Scientist: The target is an NmrA-like domain-containing protein from Rhizoctonia solani: MSTVPHRIFPSFYFENIWSFFPLKRNSDGSLVLDWFFPSDVRIPSFSVEDIGAWFIIVLKNPSTWIGKQMKLCSEILTPRDYATKLSIGLGAEVVLKEVTLSEFEALRPHVPIDVWLNIKAFWDNPSLMDEGVSPSRQLFPGVQSLEGFSKKYKEKLLASAVSA

The starting design is a 92-residue minibinder: SKVKVELKVEKEQNPRKIIFTVTYTNEKGSRVEFILIVPILRNPKTRLFKEPIELYLPEVKDVDEEAYKELGKLVSEKADEAHKVNMKFLMQ

Predicted complex (target, then binder):
């Protein structure tokens, strides 16, 4: 018998903030969100932990989910939103280093090209994951927000910050 | 509980992928087998709409609550592991 897969389209993981896109810390101790992404790019976002929650729901309701696919994101956030929500969750100001679209375009030869192309794709497709937000939030009563995630993992986020 | 995870990285033609084949059993008699397939991202314009994470489940019955909790944690851990592999590739 052939098995029909269940499919999800993941989005930008909140966990990237302690790994591949850490906060920066200035010499005075202040925190900066210094991502090379355009400050108003809409980034579909969620926690990797919510993939496990989805798996449990599929296990419990396999007939409901056979052959279905889902865009998995709890929030759509700009880098400006990230700075604001991290400030709230960490209880410390996170200053956004603003990047215009023109500056982002000029950075292409100076940054990892596959990351640049992923961000460009979000910029060019600003509604890509919009239809997934409501179902994601309704499917998982405990689906994480960035603010909640940053409160929960405050120590890890702060410890991962790198010198500016 | 007993967990067997086989990891394979398919480097063949499009799409390249990371494959986890998982067998879970426990003392209460729960048994779950699944295959989690995570695509290796290369060109997001060609992959954003067409290359999901795929889950293949065999027929599953009588899974207890301890098994649900352990499997949920396991799947998130494997998804995170695969993400780190993808990001190392993307950051080159």
């Amino acid at each position: 018998m052939s098995t029909v897969p269940h499919r999800i389209f993941p989005s930008f993981y909140f966990e990237n903030i302690w790994s591949f896109f850490p906060l920066k810390r200035n010499s005075d101790g202040s925190l900066v969100l210094d991502w090379f992404f355009p400050s108003d790019v809409r980034i579909p976002s969620f926690s990797v932990e919510d993939i496990g929650a989805w798996f449990i729901i599929v296990l419990k309701n396999p007939s409901t989910w056979i052959g279905k696919q889902m865009k998995l994101c709890s929030e759509i956030l700009t880098p400006r939103d990230y700075a604001t929500k991290l400030s709230i969750g960490l209880g410390a100001e996170v200053v956004l280093k603003e990047v215009t679209l023109s500056e982002f375009e000029a950075l292409r030869p100076h940054v990892p090209i596959d990351v640049w192309l992923n961000i460009k794709a979000f910029w060019d497709n600003p509604s890509l994951m919009d239809e997934g937000v409501s179902p994601s939030r309704q499917l998982f009563p405990g689906v994480q927000s960035l603010e909640g995630f940053s409160k929960k993992y405050k120590e890890k986020l702060l410890a991962s910050a790198v010198s500016a | 509980s007993k967990v067997k995870v086989e990891l394979k990285v398919e480097k063949e033609q499009n799409p390249r992928k990371i494959i986890f084949t998982v067998t879970y059993t426990n003392e209460k008699g729960s048994r779950v087998e699944f295959i989690l397939i995570v695509p290796i991202l290369r060109n997001p314009k060609t992959r954003l709409f067409k290359e999901p994470i795929e889950l293949y489940l065999p027929e599953v019955k009588d899974v207890d609550e301890e098994a649900y909790k352990e499997l949920g944690k396991l799947v998130s851990e494997k998804a995170d592991e695969a993400h780190k592999v993808n990001m190392k590739f993307l950051m080159q």

How does it sit?

Colleague: The structures and the effects of all substitutions are computed, not measured. The binder's fourth strand pairs with a target strand, I53 and L55 making backbone hydrogen bonds to target I8 and H6. The binder's helix lies along the target's helical stretch from V48 to K60 and reaches target F20 and F21.

Scientist: Is R42Q with D80G predicted to bind more strongly, more weakly or the same?

Colleague: About the same, so the starting design remains the current lead. Binder position 42, on the third strand, only grazes target D114 as either residue. In the helix, glycine gives up most of D80's contact with target V48, and binder K84 leaves target F20, apparently at little net cost.

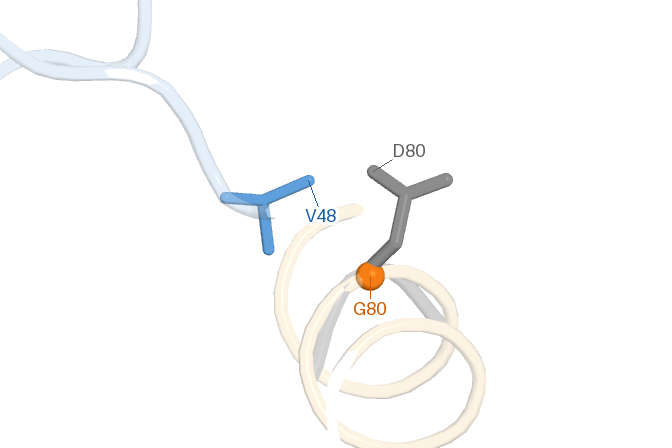
D80G beside target V48, with the old side chain gray, the new one orange and target residues blue. In every panel, a dashed line is a polar contact in that particular model; a bond that most other predictions lack is treated as absent in the text.

Scientist: Can Y68L with D80K be expected to benefit binding?

Colleague: No, the pair is predicted to be very detrimental. In the binder's helix, Y68 rests against target I56, L59 and K60, and the smaller leucine misses I56. K80 still meets target V48 but reverses the charge. Binder V75 and A79 lose target G52 and I51, suggesting a less well seated helix, though either substitution could be responsible.

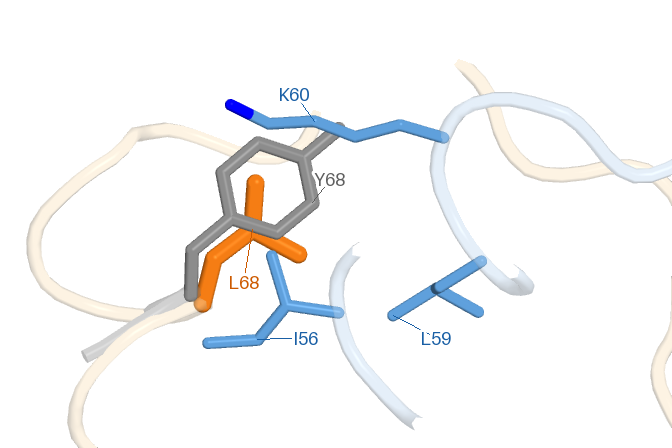
Y68L with target I56, L59 and K60.

Scientist: Will R42N with E65L let the binder engage more strongly?

Colleague: No, about as strongly, by prediction. N42 still only brushes target D114. Leucine removes the salt bridge from helix residue E65 to target K60, while binder R47 gains one with target D114. The original bridge may be dispensable, or the new one may compensate.

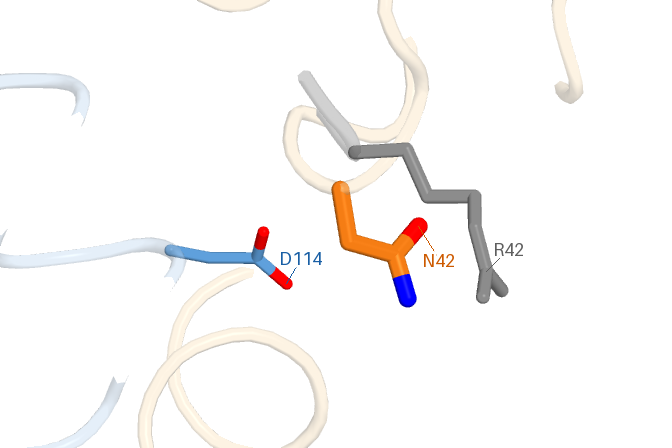
R42N beside target D114.

Scientist: Where does S1M with Y56K fall: stronger, weaker or unchanged?

Colleague: Predicted binding is essentially unchanged. The binder's first residue has no lasting target contact either way. On the fourth strand, Y56 covers target T3, V4 and P5, whereas lysine keeps only P5. Broad coverage of that target loop seems optional.

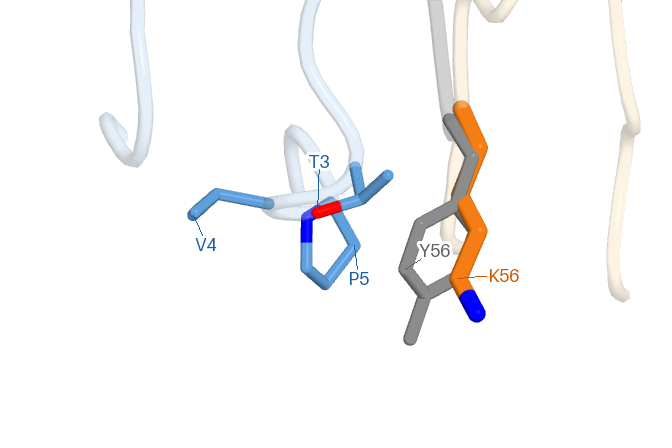
Y56K with target T3, V4 and P5.

Scientist: Can L48M with E54Q be regarded as beneficial?

Colleague: No, it is computed to be inconsequential. Both are on the fourth strand. Methionine trades L48's contact with target L128 for a glancing one with target F9. Neutral glutamine keeps target P5 but loses E54's salt bridge to target R7, so that charge pair appears nonessential.

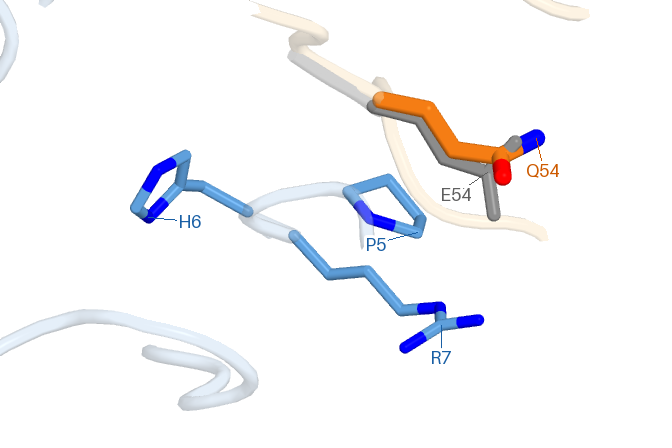
E54Q with target P5, H6 and R7.

Scientist: Will L55R with L57N strengthen engagement?

Colleague: No, predicted binding is far weaker. On the pairing strand, L55 nestles against target W54 and F55, and L57 against target F55 and L59. Arginine instead meets target T3, and asparagine holds nothing steadily. The binder shifts, and its I53 loses the backbone bond to target I8. Charged and polar replacements probably suit this hydrophobic patch poorly.

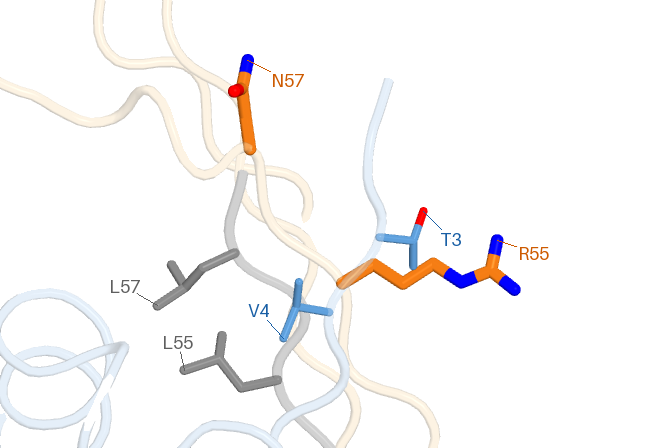
L55R and L57N near target T3 and V4, with the old binder laid onto the new pose.

Scientist: How would you sort P52Q with L57Q: stronger, weaker or no change?

Colleague: No real change is predicted. On the same strand, Q52 keeps proline's contacts with target R7 and F9. Q57 gives up target F55 and L59 and just skims T3, while binder E51 gains a hydrogen bond to target Y13. Since L57 can be replaced here, position 55 looks the likelier source of the previous candidate's decline.

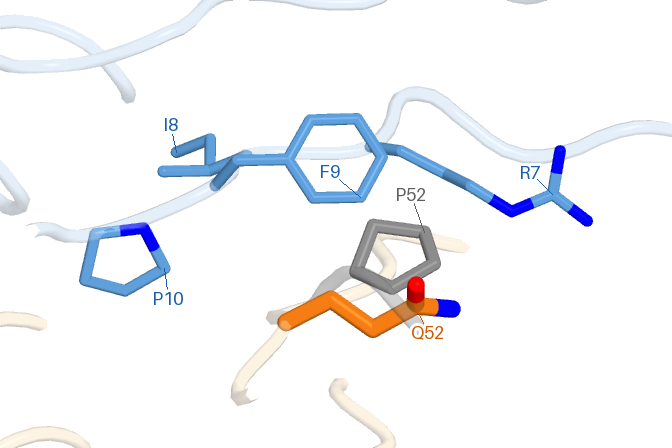
P52Q with target R7, I8, F9 and P10.

Scientist: Can K45Y with L55T be counted as helpful?

Colleague: No, it is predicted to weaken binding. Binder loop position 45 makes no stable contact as either residue. T55 preserves the backbone bond to target H6 and still touches target F55, but loses W54. That suggests strand pairing needs support from a side chain that reaches both rings, although the threonine is not tested alone.

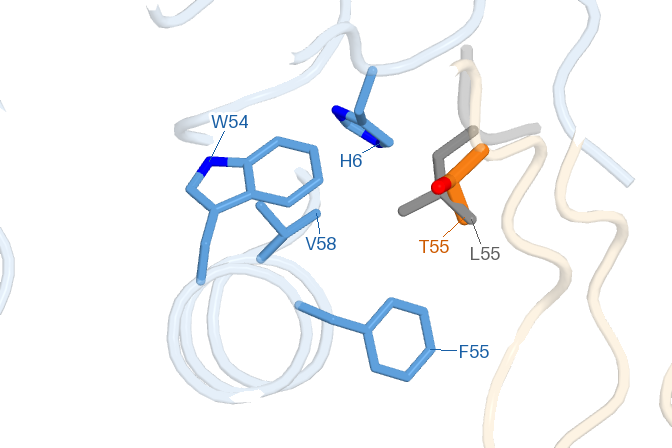
L55T with target H6, W54, F55 and V58.

Scientist: Will P58K with K84F make the binder hold more strongly?

Colleague: Yes, more strongly in the prediction, and this candidate becomes the current lead. On the fourth strand, K58 reaches target M1, where proline had no steady partner. In the helix, F84 replaces lysine against target F20, plausibly a better match of ring against ring. Binder K88 and M91 also close on F20, and binder V32 gains target L59, though binder L57 loses target F55. Neither substitution can take sole credit.

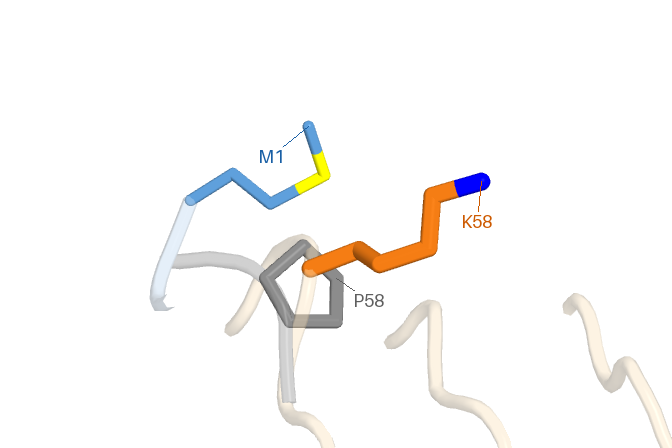
P58K beside target M1.

Scientist: On that lead, is T25S with P52I stronger, weaker or unchanged?

Colleague: Far weaker, as predicted, and the binder has no reliable placement. In the current lead, T25 on the second strand makes no regular target contact, while P52 lies against target R7 and F9. Without a trustworthy pose, contacts cannot explain the loss.

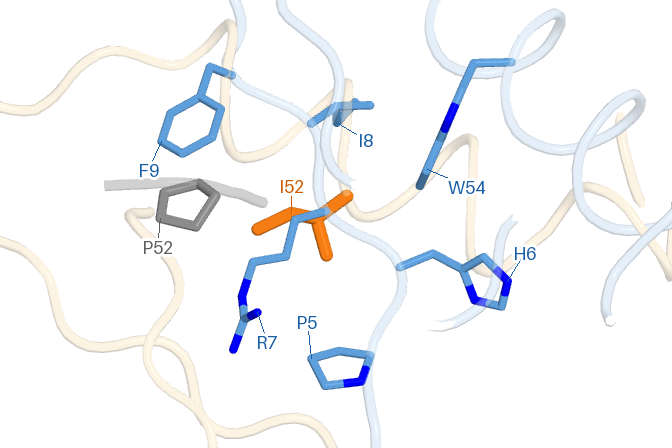
P52I near target R7, F9 and W54, with the variant laid onto the earlier design's pose.

Scientist: Can P52E with F84K be considered beneficial?

Colleague: No, it is modelled as severely detrimental, again without a dependable pose. It puts a negative charge where proline met target R7 and F9, and restores lysine where phenylalanine met target F20. Lost hydrophobic contact may contribute, but the starting design docks with K84, so that explanation is incomplete.

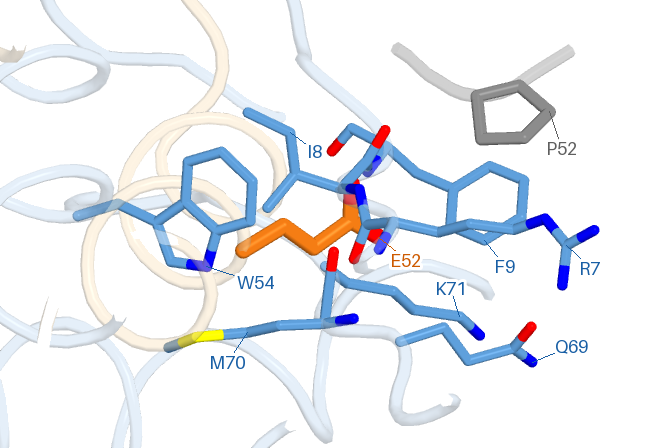
P52E near target R7, F9 and K71, with the variant laid onto the earlier design's pose.

Scientist: Will P39K with P52I give stronger engagement?

Colleague: Yes, predicted binding is stronger, and both join the current lead. Position 39, on the binder's third strand, has no persistent target contact before or after. I52 keeps target R7 and F9. Nearby, binder L48, F49 and E51 gain target L117, D114 and P10 respectively, while F49 leaves target L128. Proline fits strands poorly, so replacing two may help the sheet settle. Yet P52I fares badly alongside T25S, so it is no guarantee of improvement.

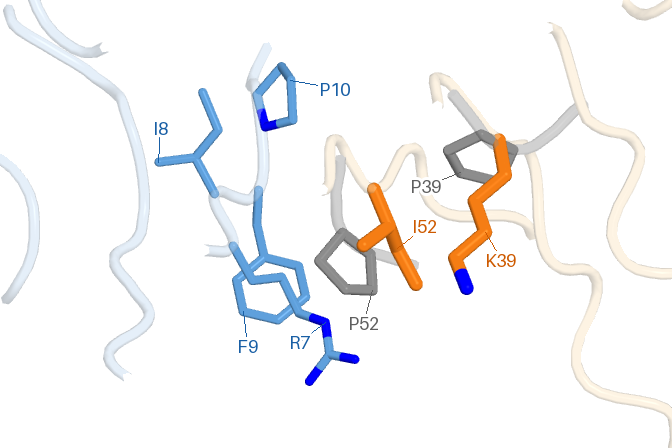
P52I and P39K, with target R7, I8, F9 and P10.

Scientist: Which bin takes E51A with Y68T: stronger, weaker or no change?

Colleague: No appreciable change in predicted binding. On the fourth strand, alanine keeps target P10 but loses E51's packing and hydrogen bond with target Y13. In the helix, T68 retains target I56 and releases L59 and K60. Binder V63 and L57 pick up target L59 and P62, perhaps compensating. Tyrosine at 68 is therefore not indispensable in this setting.

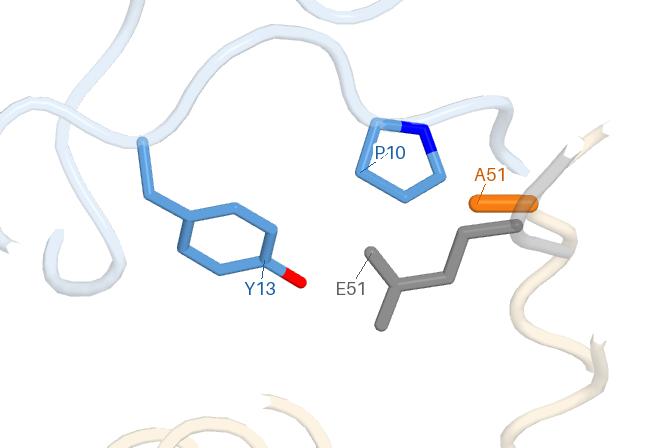
E51A with target P10 and Y13.

Scientist: Can K58D with F84L be expected to help?

Colleague: No, the predicted effect is negligible. Despite the reversed charge, D58 still touches target M1 and adds a hydrogen bond to its backbone. In the current lead, F84 meets target S19 and F20, and leucine keeps F20. A nonaromatic hydrophobic side chain may thus be enough there.

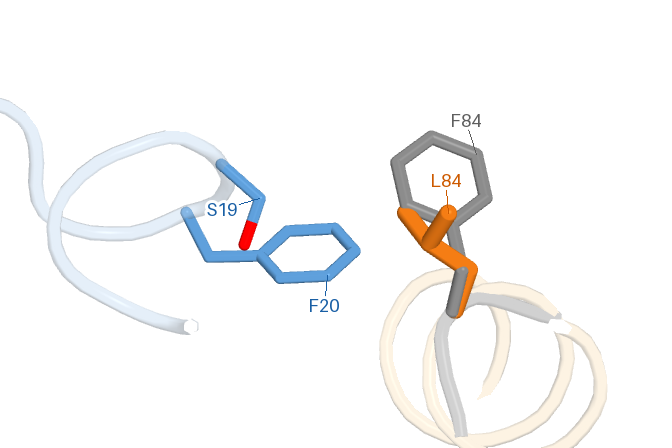
F84L with target S19 and F20.

Scientist: Will V32Y with F84Y let it bind more strongly?

Colleague: No, less strongly, according to the prediction. Y32, on the third strand, keeps valine's contact with target L59, and Y84 keeps target S19 and F20. Binder V75 loses target I51, while binder E65 regains its salt bridge to target K60. Extra bulk or a poorly accommodated hydroxyl could be the cost, but the contacts don't settle it.

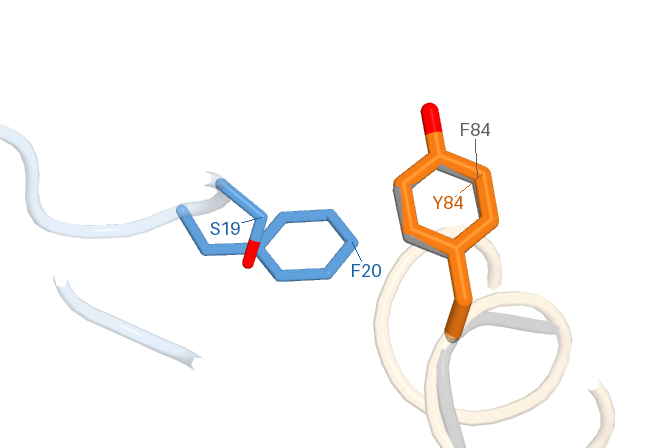
F84Y with target S19 and F20.

Scientist: Does L55N with M91I come out stronger, weaker or the same?

Colleague: Far weaker by prediction, with no convincing docked arrangement. The current lead's L55 sits against target W54, F55 and V58, and its helix residue M91 against target F20, F21 and P112. Polar asparagine probably suits the first patch poorly, consistent with the other replacements at 55. Exchanging flexible methionine for branched isoleucine could also contribute.

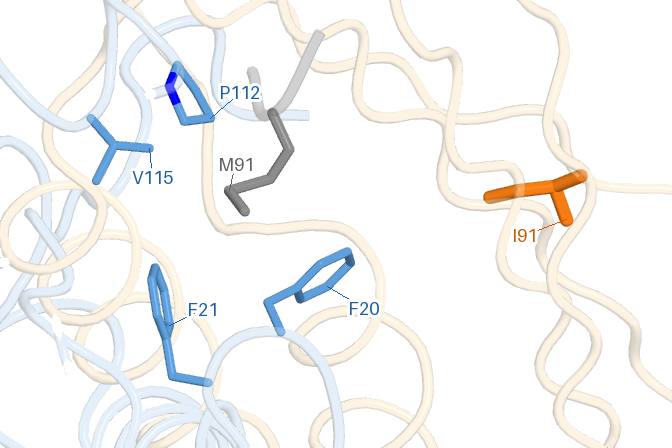
M91I near target F20, F21, P112 and V115, with the variant laid onto the earlier design's pose.

Scientist: Which design is best overall?

Colleague: The one carrying P39K, P52I, P58K and K84F. It is predicted to bind far better than the start, with a confidently modelled interface: SKVKVELKVEKEQNPRKIIFTVTYTNEKGSRVEFILIVKILRNPKTRLFKEIIELYLKEVKDVDEEAYKELGKLVSEKADEAHFVNMKFLMQ

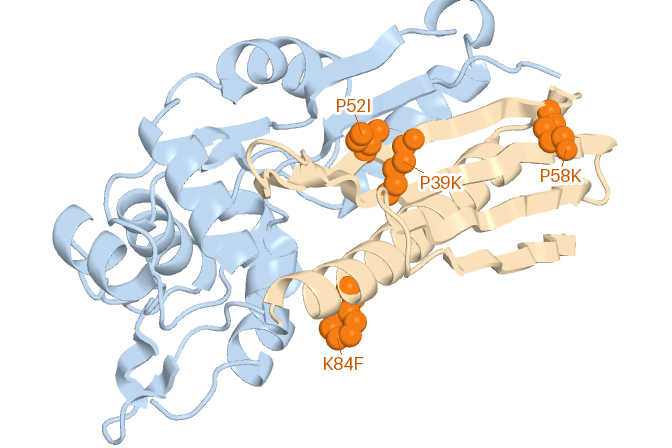
The final complex, with the target pale blue, the binder pale orange and side chains that differ from the start as orange spheres.

Scientist: What does this target want from a binder?

Colleague: The predictions favor a strand whose positions 53 and 55 pair with target I8 and H6, beside a helix covering the hydrophobic surface around target I51, F55 and F20. The clearest preference is leucine at binder 55, against target W54, F55 and V58. At binder 84, phenylalanine or leucine suits target F20, with binder M91 alongside. Isoleucine at binder 52, over target R7 and F9, is favored together with K39, while binder 58 can meet target M1 with either charge.

The salt bridges from binder E54 and E65 look expendable, as does the ring at binder 56. The predictions argue against polar or charged residues at 55, and against the pairs Y68L with D80K, V32Y with F84Y, T25S with P52I, and P52E with F84K. Because every candidate changes two residues, each single-position preference remains an inference.